Interviewer: The target is the DUF1934 domain-containing protein from Sharpea: MNKKYIYKSVINHGSFKESVSYEEKGKYHYDQGNHVVKFVSNGEKFEISYNDHHVSLKHGQSNLFLSTFEEIENDYVTQYGVMHLTTRVLKLESAENKLSLIYELVVQGEVVSTVYIMLRGQELSDEA

The starting minibinder is: QNVGKALSKLGFAAFIYPFPEEVARQLKKHSSKEEIRLVLAWAKSQKVDNPDAKELIRRLEKLV

Folding the sequences together gives this model.
């Protein structure tokens, strides 16, 4: 199913904030209890899979897994190496056309960043 | 001491920018020299054999 997506992310590093905002046509499907969203922005593929408790954020080589039930240790792969970091979910709202997520990145027991993500889908009129 | 914060800045830059020259520019803009030294030590420790990793290391070495 084709939709228009607005993806916004703010990351607070403590000393400064950085943000991105993408608006792209993307694809939606529901698979094994997850909302799955795929879009391309600036030549990079994004795949976001989510439900009320779990989120998978995929972008290029990078994967982050998040859960409301527990902190998750992640091997965050970059082209420069692998970072061992833990995700801790502070807030998760999930619907077919909405993901609202706040999580912390924890490294060596210390919160190093807080990340705010908003993904919103809008149906495209294929029957007009 | 602030290895986690230094690496988080690298991780975010690598998420947004596909090219090592842009990543290095962001690190120069937002990181102290000590944080850059920590990222550099980390990047060397990863022993990644690709052109982008080598280019990032080369550029960061000029900043410290």
């Amino acid at each position: 199913m084709n939709k228009k997506y607005i993806y916004k992310s703010v990351i607070n590093h403590g000393s400064f904030k950085e943000s991105v905002s993408y608006e792209e046509k993307g694809k939606y499907h529901y698979d094994q209890g997850n909302h799955v969203v795929k879009f391309v922005s600036n030549g990079e593929k994004f795949e976001i899979s989510y439900n009320d408790h779990h989120v998978s954020l995929k972008h290029g080589q990078s994967n982050l897994f998040l859960s409301t039930f527990e902190e998750i240790e992640n091997d965050y792969v970059t082209q420069y190496g692998v970072m061992h970091l833990t995700t801790r979910v502070l807030k998760l709202e999930s619907a077919e056309n909405k993901l609202s997520l706040i999580y912390e990145l924890v490294v060596q027991g210390e919160v190093v960043s807080t990340v705010y993500i908003m993904l919103r889908g809008q149906e495209l009129s294929d029957e007009a | 001491q602030n290895v986690g914060k230094a690496l988080s800045k690298l991780g975010f830059a690598a998420f947004i920018y596909p090219f090592p020259e842009e990543v290095a520019r962001q690190l120069k803009k937002h990181s102290s020299k000590e944080e850059i030294r920590l990222v550099l030590a980390w990047a060397k420790s990863q022993k990644v054999d690709n052109p982008d990793a080598k280019e990032l290391i080369r550029r960061l070495e000029k900043l410290v």

Designer: All structures and binding effects here are computed and would need experimental confirmation.

Interviewer: Binder Ser8 hydrogen-bonds to target His13 and Ser113, His30 rests on target Phe16, and Val48 grazes target Tyr80. Is Ser8Met with His30Asn and Val48Ala worth pursuing?

Designer: Not for binding, which is predicted to be about unchanged. Met8 trades those bonds for packing against target Met83 and Leu85, perhaps an even exchange. The start remains the baseline.

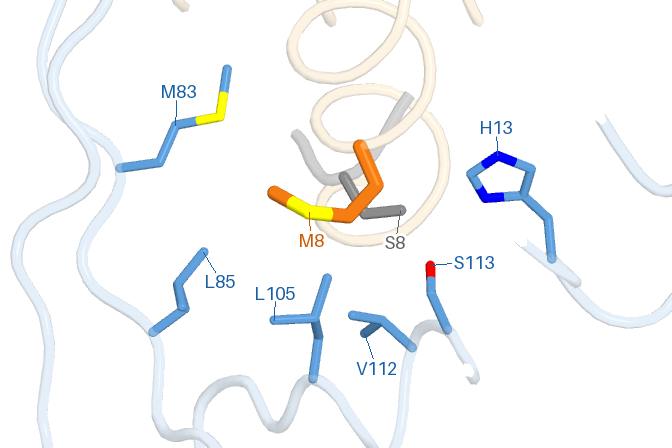
Ser8Met near target His13 and Met83, with the old side chain gray, the new orange and target residues blue. Throughout, dashed lines are the polar contacts of just the one model drawn; some don't hold up in repeat predictions, and the text doesn't count them.

Interviewer: Binder Gln46 bonds to target Val82's backbone, while Gln26 and Val48 make glancing contacts. Are Gln26Tyr, Gln46His and Val48Trp a downgrade?

Designer: Yes, a predicted downgrade. Trp48 covers target Tyr80 through Val82 and Tyr26 bonds to target His13, but losing Gln46's bond may outweigh these gains.

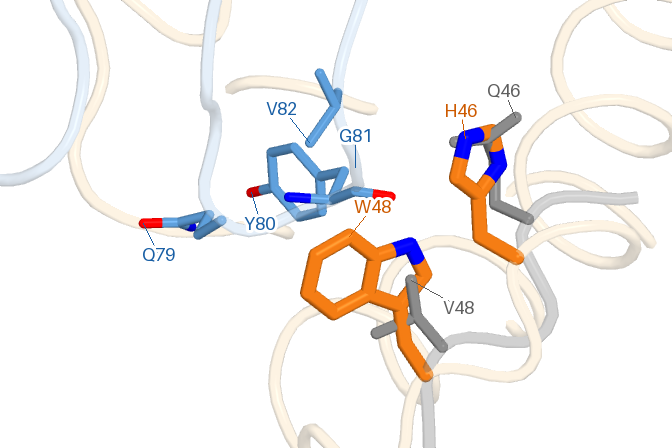
Val48Trp and Gln46His beside target Gln79 through Val82.

Interviewer: Binder Gly4 skims target Val107, Phe15 meets target Phe46 and His59, and Pro18's backbone bonds to target Gln79. Would Gly4Val, Phe15Leu and Pro18Ile cost grip?

Designer: Yes, the predicted grip loosens greatly, leaving no reliable pose. Removing proline might slacken the loop, but no edit is isolated.

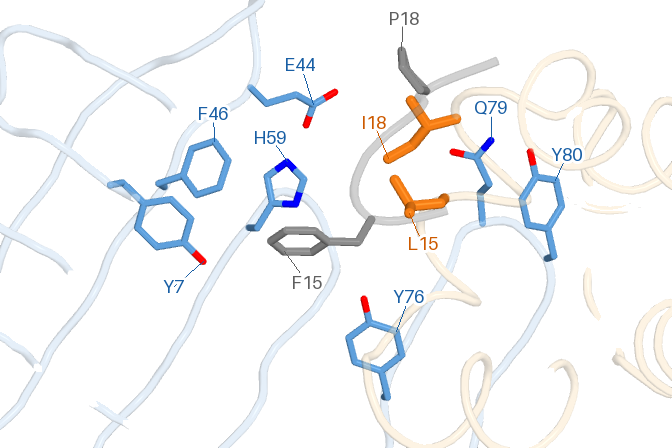
Phe15Leu and Pro18Ile laid onto the earlier pose, near target Phe46 and Gln79.

Interviewer: What follows from Phe15Gly, Ala41Glu and Asp52Asn? They remove that same binder ring, a noncontacting alanine, and an aspartate brushing target Gln79.

Designer: Predicted binding is about unchanged, so the baseline stays. Asn52 hydrogen-bonds to target Gln79, possibly offsetting the lost ring, which seems dispensable in this pose.

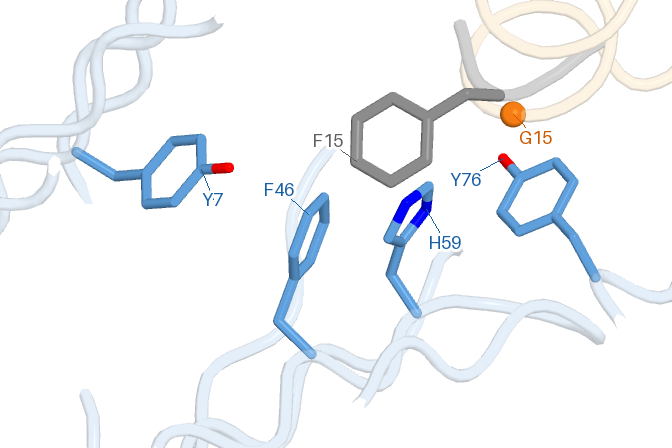
Phe15Gly near target Phe46 and His59.

Interviewer: Binder Leu7 touches target Met83, and Phe12 lies against target Ile11, His13 and Glu18. Would switching to Leu7Asp, Phe12Tyr and, off the interface, Ala41Asp improve our hit?

Designer: No, it is a large predicted setback, without a trustworthy pose. Placing a charge against hydrophobic methionine may contribute.

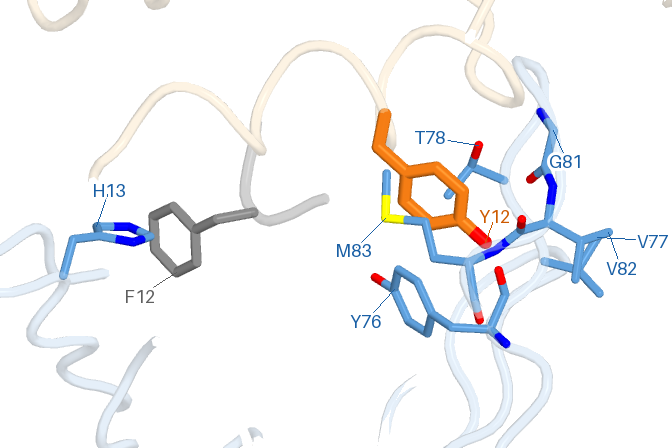
Phe12Tyr laid onto the earlier pose, near target His13 and Tyr76.

Interviewer: Binder Ser8 bonds to target His13, Val23 meets target Tyr80, and Trp42 spans target Tyr80 through Met83. Are Ser8Tyr, Val23Tyr and Trp42His worth pursuing?

Designer: No, predicted binding is far worse, and the placement is uncertain. The tyrosines may crowd the interface, while histidine offers less surface than tryptophan.

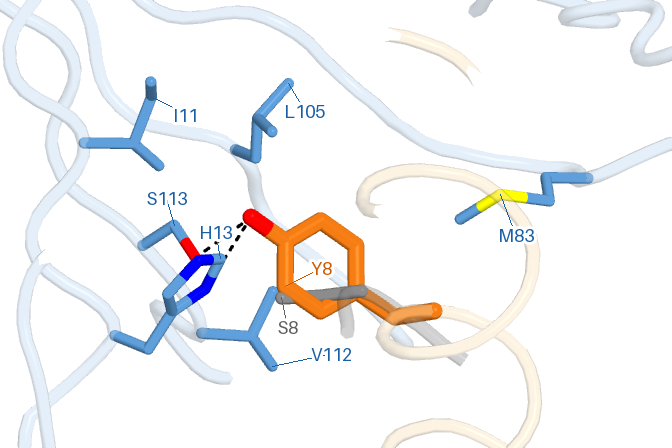
Ser8Tyr near target His13 and Ser113.

Interviewer: Binder Tyr17 and Ala43 have no consistent target contact. Should Tyr17Pro with Ala43Val count as a downgrade?

Designer: No, it is a predicted upgrade and becomes the baseline. Both new residues touch the target only lightly, but the pose shifts and binder Lys5 gains a salt bridge to target Glu110. Proline may help by restricting the loop's shape.

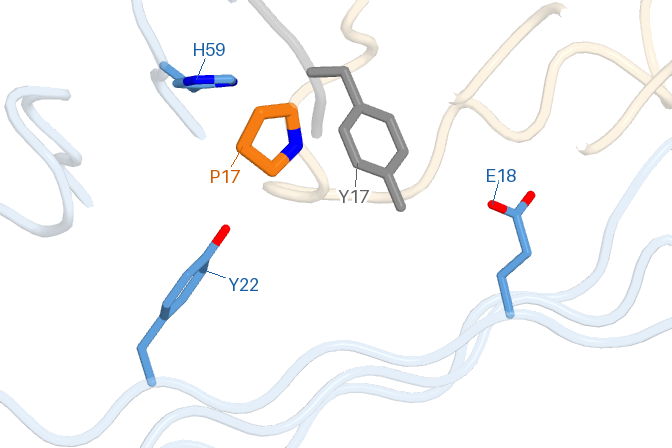
Tyr17Pro near target Tyr22 and His59.

Interviewer: Binder Gly4, Gly11 and Ala13 just brush target Val107, His13 and Tyr76, respectively. Would Gly4Ala, Gly11Leu and Ala13Pro loosen the grip?

Designer: No, the modelled grip tightens, and all three carry forward. In a shifted pose, Ala4 meets target Val107, and Leu11 nestles against target Tyr76, Met83 and Leu85. Pro13 lies across target Ile11 and Glu18 through Val20, its backbone bonding to target Ser9. Burying more nonpolar surface probably helps.

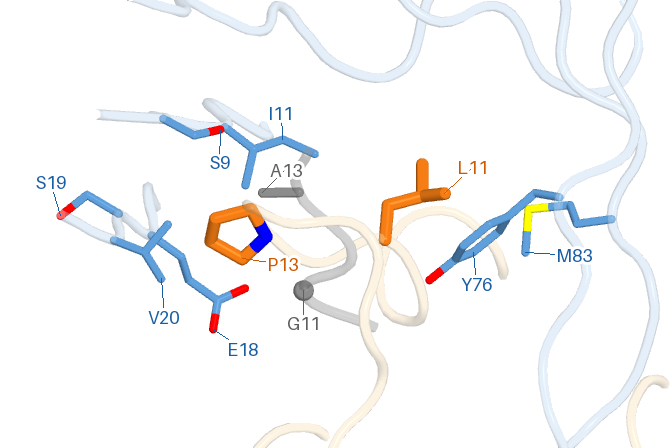
Ala13Pro and Gly11Leu among target Ser9, Val20, Tyr76 and Met83.

Interviewer: Binder Phe15 now touches target Leu64, Tyr76 and Leu105, Asp52 bonds to target Gln79, and Leu56 meets target Tyr80. What do Phe15Tyr, Asp52Ser and Leu56His do?

Designer: Predicted binding becomes far weaker, with no dependable pose. Adding polar groups at two hydrophobic contacts could be responsible.

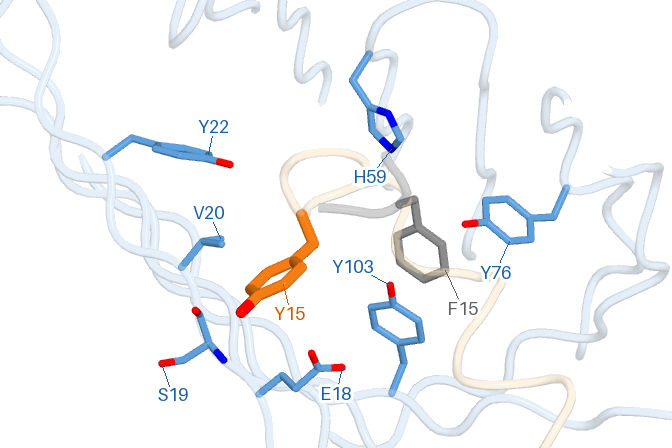
Phe15Tyr laid onto the earlier pose, near target His59 and Tyr76.

Interviewer: Binder Ile16 touches target Glu44, Phe46 and His59, Phe19 skims target Tyr80, and Asn2 lacks a steady partner. Would adopting Asn2Ser, Ile16Arg and Phe19Lys improve things?

Designer: Yes, a predicted improvement, and the new baseline. Arg16 keeps isoleucine's contacts and adds a salt bridge to target Glu44, with Lys19 nearby. Charge pairing may help, as may binder Phe15's new packing against target Tyr7 and Phe46.

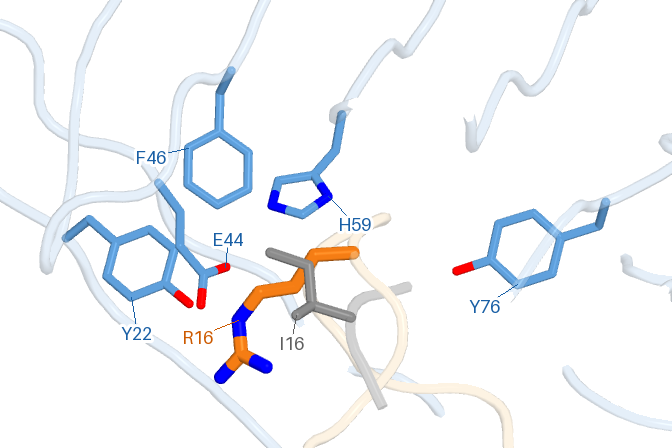
Ile16Arg beside target Glu44, Phe46 and His59.

Interviewer: Binder Pro13's backbone bonds to target Tyr7 and Ser9, Ala14 meets target Tyr22, and Val43 grazes target Tyr80. Do Pro13Ala, Ala14Gln and Val43Ala merit pursuit?

Designer: No, this design is predicted to bind far worse. The pose shifts and Ala13 hardly reaches the target strands, although Gln14 bonds to target Ser9. The loop may need proline's shape.

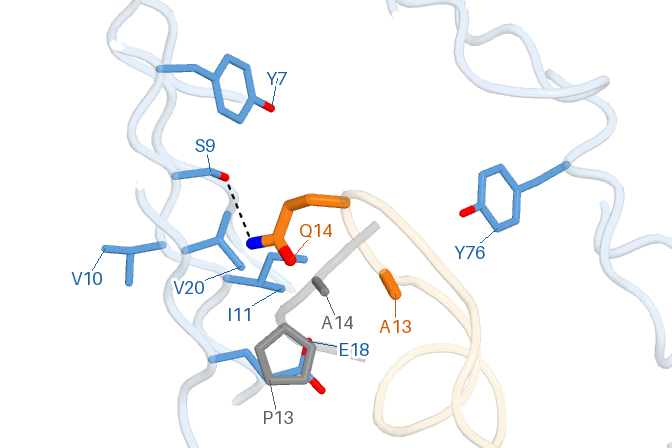
Pro13Ala and Ala14Gln near target Ser9 and Ile11, with the old binder laid onto the new pose.

Interviewer: Binder Phe12 touches target Val20, and Phe15 sits among target Tyr7, Phe46, Ile48 and Leu57. Is Phe12Asn with Phe15Gln a step down?

Designer: Yes, a steep predicted downgrade. The pose changes, with Asn12 against target Ile11 and Gln15 bonding to target Ser9. A polar amide probably cannot replace the ring in that hydrophobic pocket.

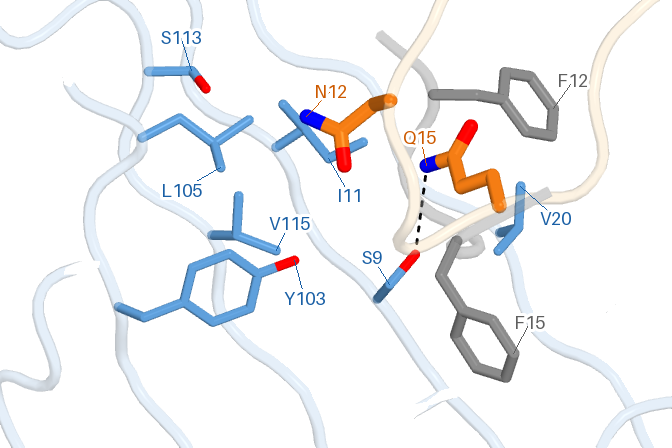
Phe15Gln and Phe12Asn near target Ser9, Ile11 and Val20.

Interviewer: Binder Lys9, Phe12 and Ala14 rest against target Phe16, Val20 and Tyr22, respectively. Would a design with Lys9Phe, Phe12Gly and Ala14Pro lose its hold?

Designer: No, its predicted hold tightens greatly, making it the baseline. Pro14 tucks against target Leu57, Val115 and Ile117 and takes over Pro13's backbone bonds to target Tyr7 and Ser9. Phe9 covers target His13 and Phe16. Glycine may let the stiff proline pair turn into place, though the edits' shares cannot be separated.

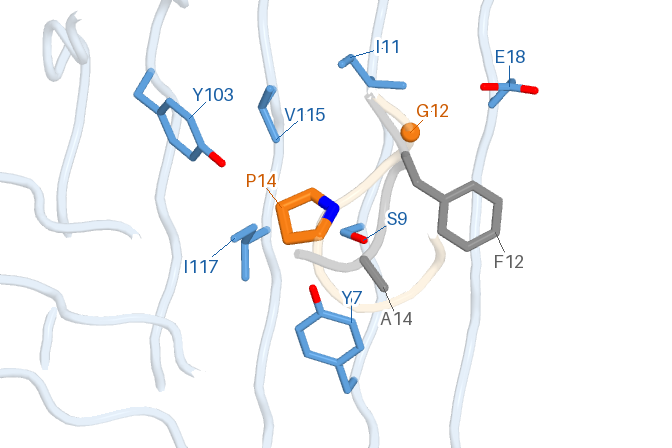
Ala14Pro and Phe12Gly near target Tyr7, Ser9, Val115 and Ile117.

Interviewer: Binder Phe15's pocket now includes target Phe39, Leu7 skims target Met83, and His30 touches target Ser15 and Phe16. What effect have Leu7Gln, Phe15Trp and His30Ser?

Designer: Computed binding becomes much weaker. Trp15 occupies the pocket but misses target Phe39, and binder Pro14 loses its bond to target Ser9, suggesting the larger ring displaces the loop. Ser30 also gives up packing.

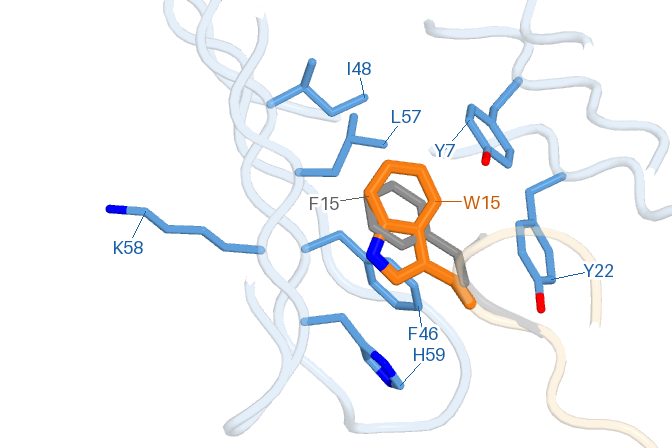
Phe15Trp among target Tyr7, Phe46, Ile48 and Leu57.

Interviewer: Binder Gly12 grazes target Ile11 and Glu18, and Arg16 now rests on target Val20. Would moving to Gly12Tyr and Arg16Leu improve our hit?

Designer: No, a major setback is predicted. Tyr12 meets target Glu18 and Leu16 meets target Glu44, but binder Pro13 loses packing against target Ser9 and Val10. Bulk at position 12 may no longer fit this loop.

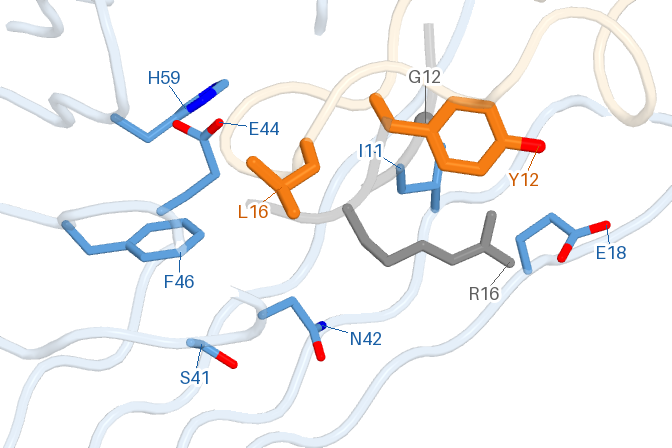
Arg16Leu and Gly12Tyr near target Glu44 and Glu18.

Interviewer: Binder Pro14 bonds to target Tyr7 and Ser9, while Gly12 and Pro20 make only light contact. Are Gly12Ile, Pro14Leu and Pro20Ile a downgrade?

Designer: Yes, a severe one in the predictions. Ile12 and Ile20 find target His13 and Tyr80, but Leu14 moves to target Tyr76. Apparently the loop loses its seat.

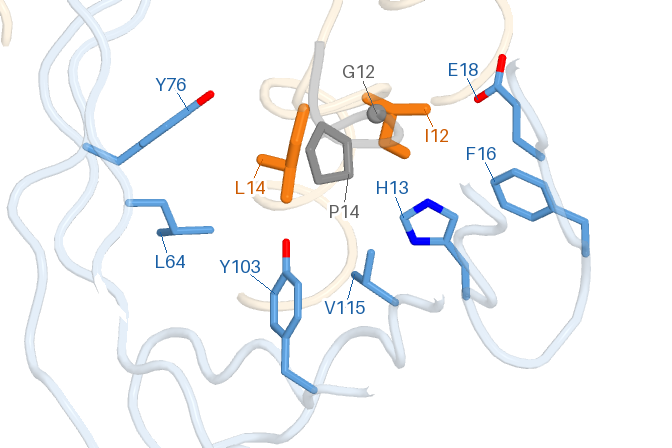
Pro14Leu and Gly12Ile near target Tyr76 and His13.

Interviewer: Binder Pro13 spans target Ser9 through Ile11 and Glu18 through Val20, and Phe15 fills its pocket. Would Pro13Phe with Phe15Leu lose grip?

Designer: Yes, the expected grip loosens sharply. Phe13 moves to target Leu64, and Leu15 keeps only target Tyr7, probably leaving the pocket underfilled.

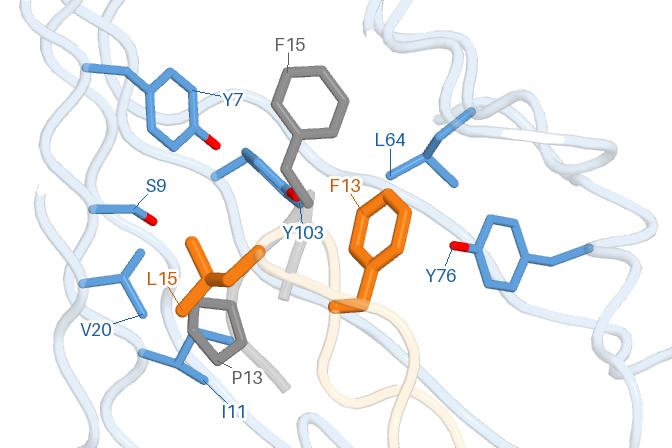
Phe15Leu and Pro13Phe near target Tyr7 and Leu64.

Interviewer: Binder Lys5 bonds to the backbones of target His13 and Val112, Phe9 covers target His13 and Phe16, and Pro13 spans those strands. What comes of Lys5Arg, Phe9Lys and Pro13Ala?

Designer: Modelled binding becomes far weaker. Arg5 forms a salt bridge with target Glu110, but Lys9 retains only target Phe16, and Ala13 makes scant contact. The new charge pair seemingly cannot repay the lost packing.

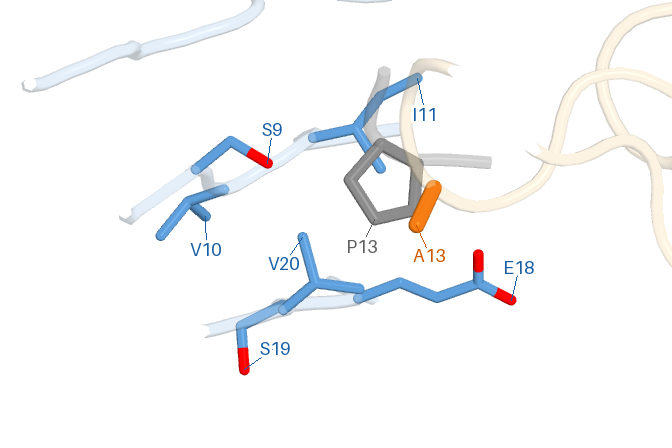
Pro13Ala beside target Ile11, Glu18 and Val20.

Interviewer: With binder Pro13 on those strands and Ala53 against target Tyr80, would swapping in Pro13Phe and Ala53Glu be an improvement?

Designer: No, a large predicted setback. Phe13 touches the same residues as proline, yet binder Pro14 loses its backbone bonds, hinting that loop geometry matters beyond coverage. Glu53 also loses packing and may share the blame.

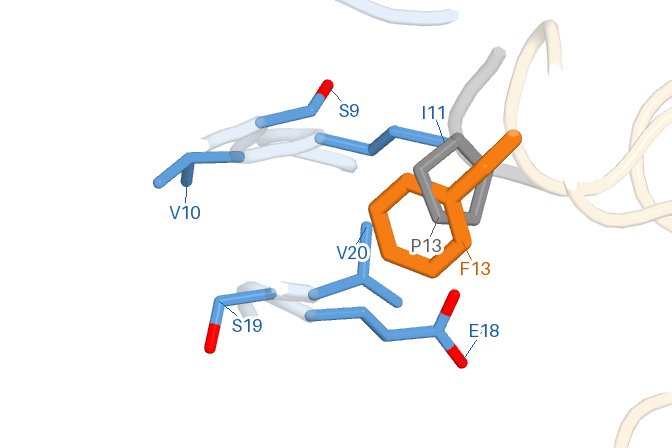
Pro13Phe beside target Ser9, Ile11 and Val20.

Interviewer: Which design is best overall?

Designer: The one carrying Asn2Ser, Gly4Ala, Lys9Phe, Gly11Leu, Phe12Gly, Ala13Pro, Ala14Pro, Ile16Arg, Tyr17Pro, Phe19Lys and Ala43Val. It has a confidently modelled interface and is predicted to bind far better than the start.

Its sequence is: QSVAKALSFLLGPPFRPPKPEEVARQLKKHSSKEEIRLVLAWVKSQKVDNPDAKELIRRLEKLV

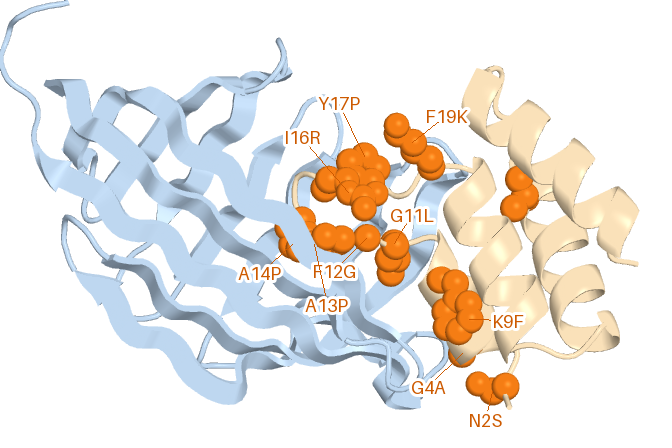
The final complex, with the target pale blue, the binder pale orange and side chains differing from the start as orange spheres.

Interviewer: What does this target want from a binder?

Designer: The predictions favor a shaped binder loop against the target's strands: hydrophobic Leu11, tiny Gly12, prolines at 13, 14 and 17, and Phe15 in the pocket lined by target Tyr7, Phe39, Phe46, Ile48 and Leu57. Around it, they favor aromatic Phe9 against target His13 and Phe16, Gln46 bonding to target Val82's backbone, and nonpolar binder residues 23, 42, 53 and 56 around target Tyr80.

Once that loop is seated, they disfavor designs that add bulk at binder position 12, replace Pro13 or Pro14, or make Phe15 larger, smaller or polar. Because the edits come in groups, each single-position preference remains an inference.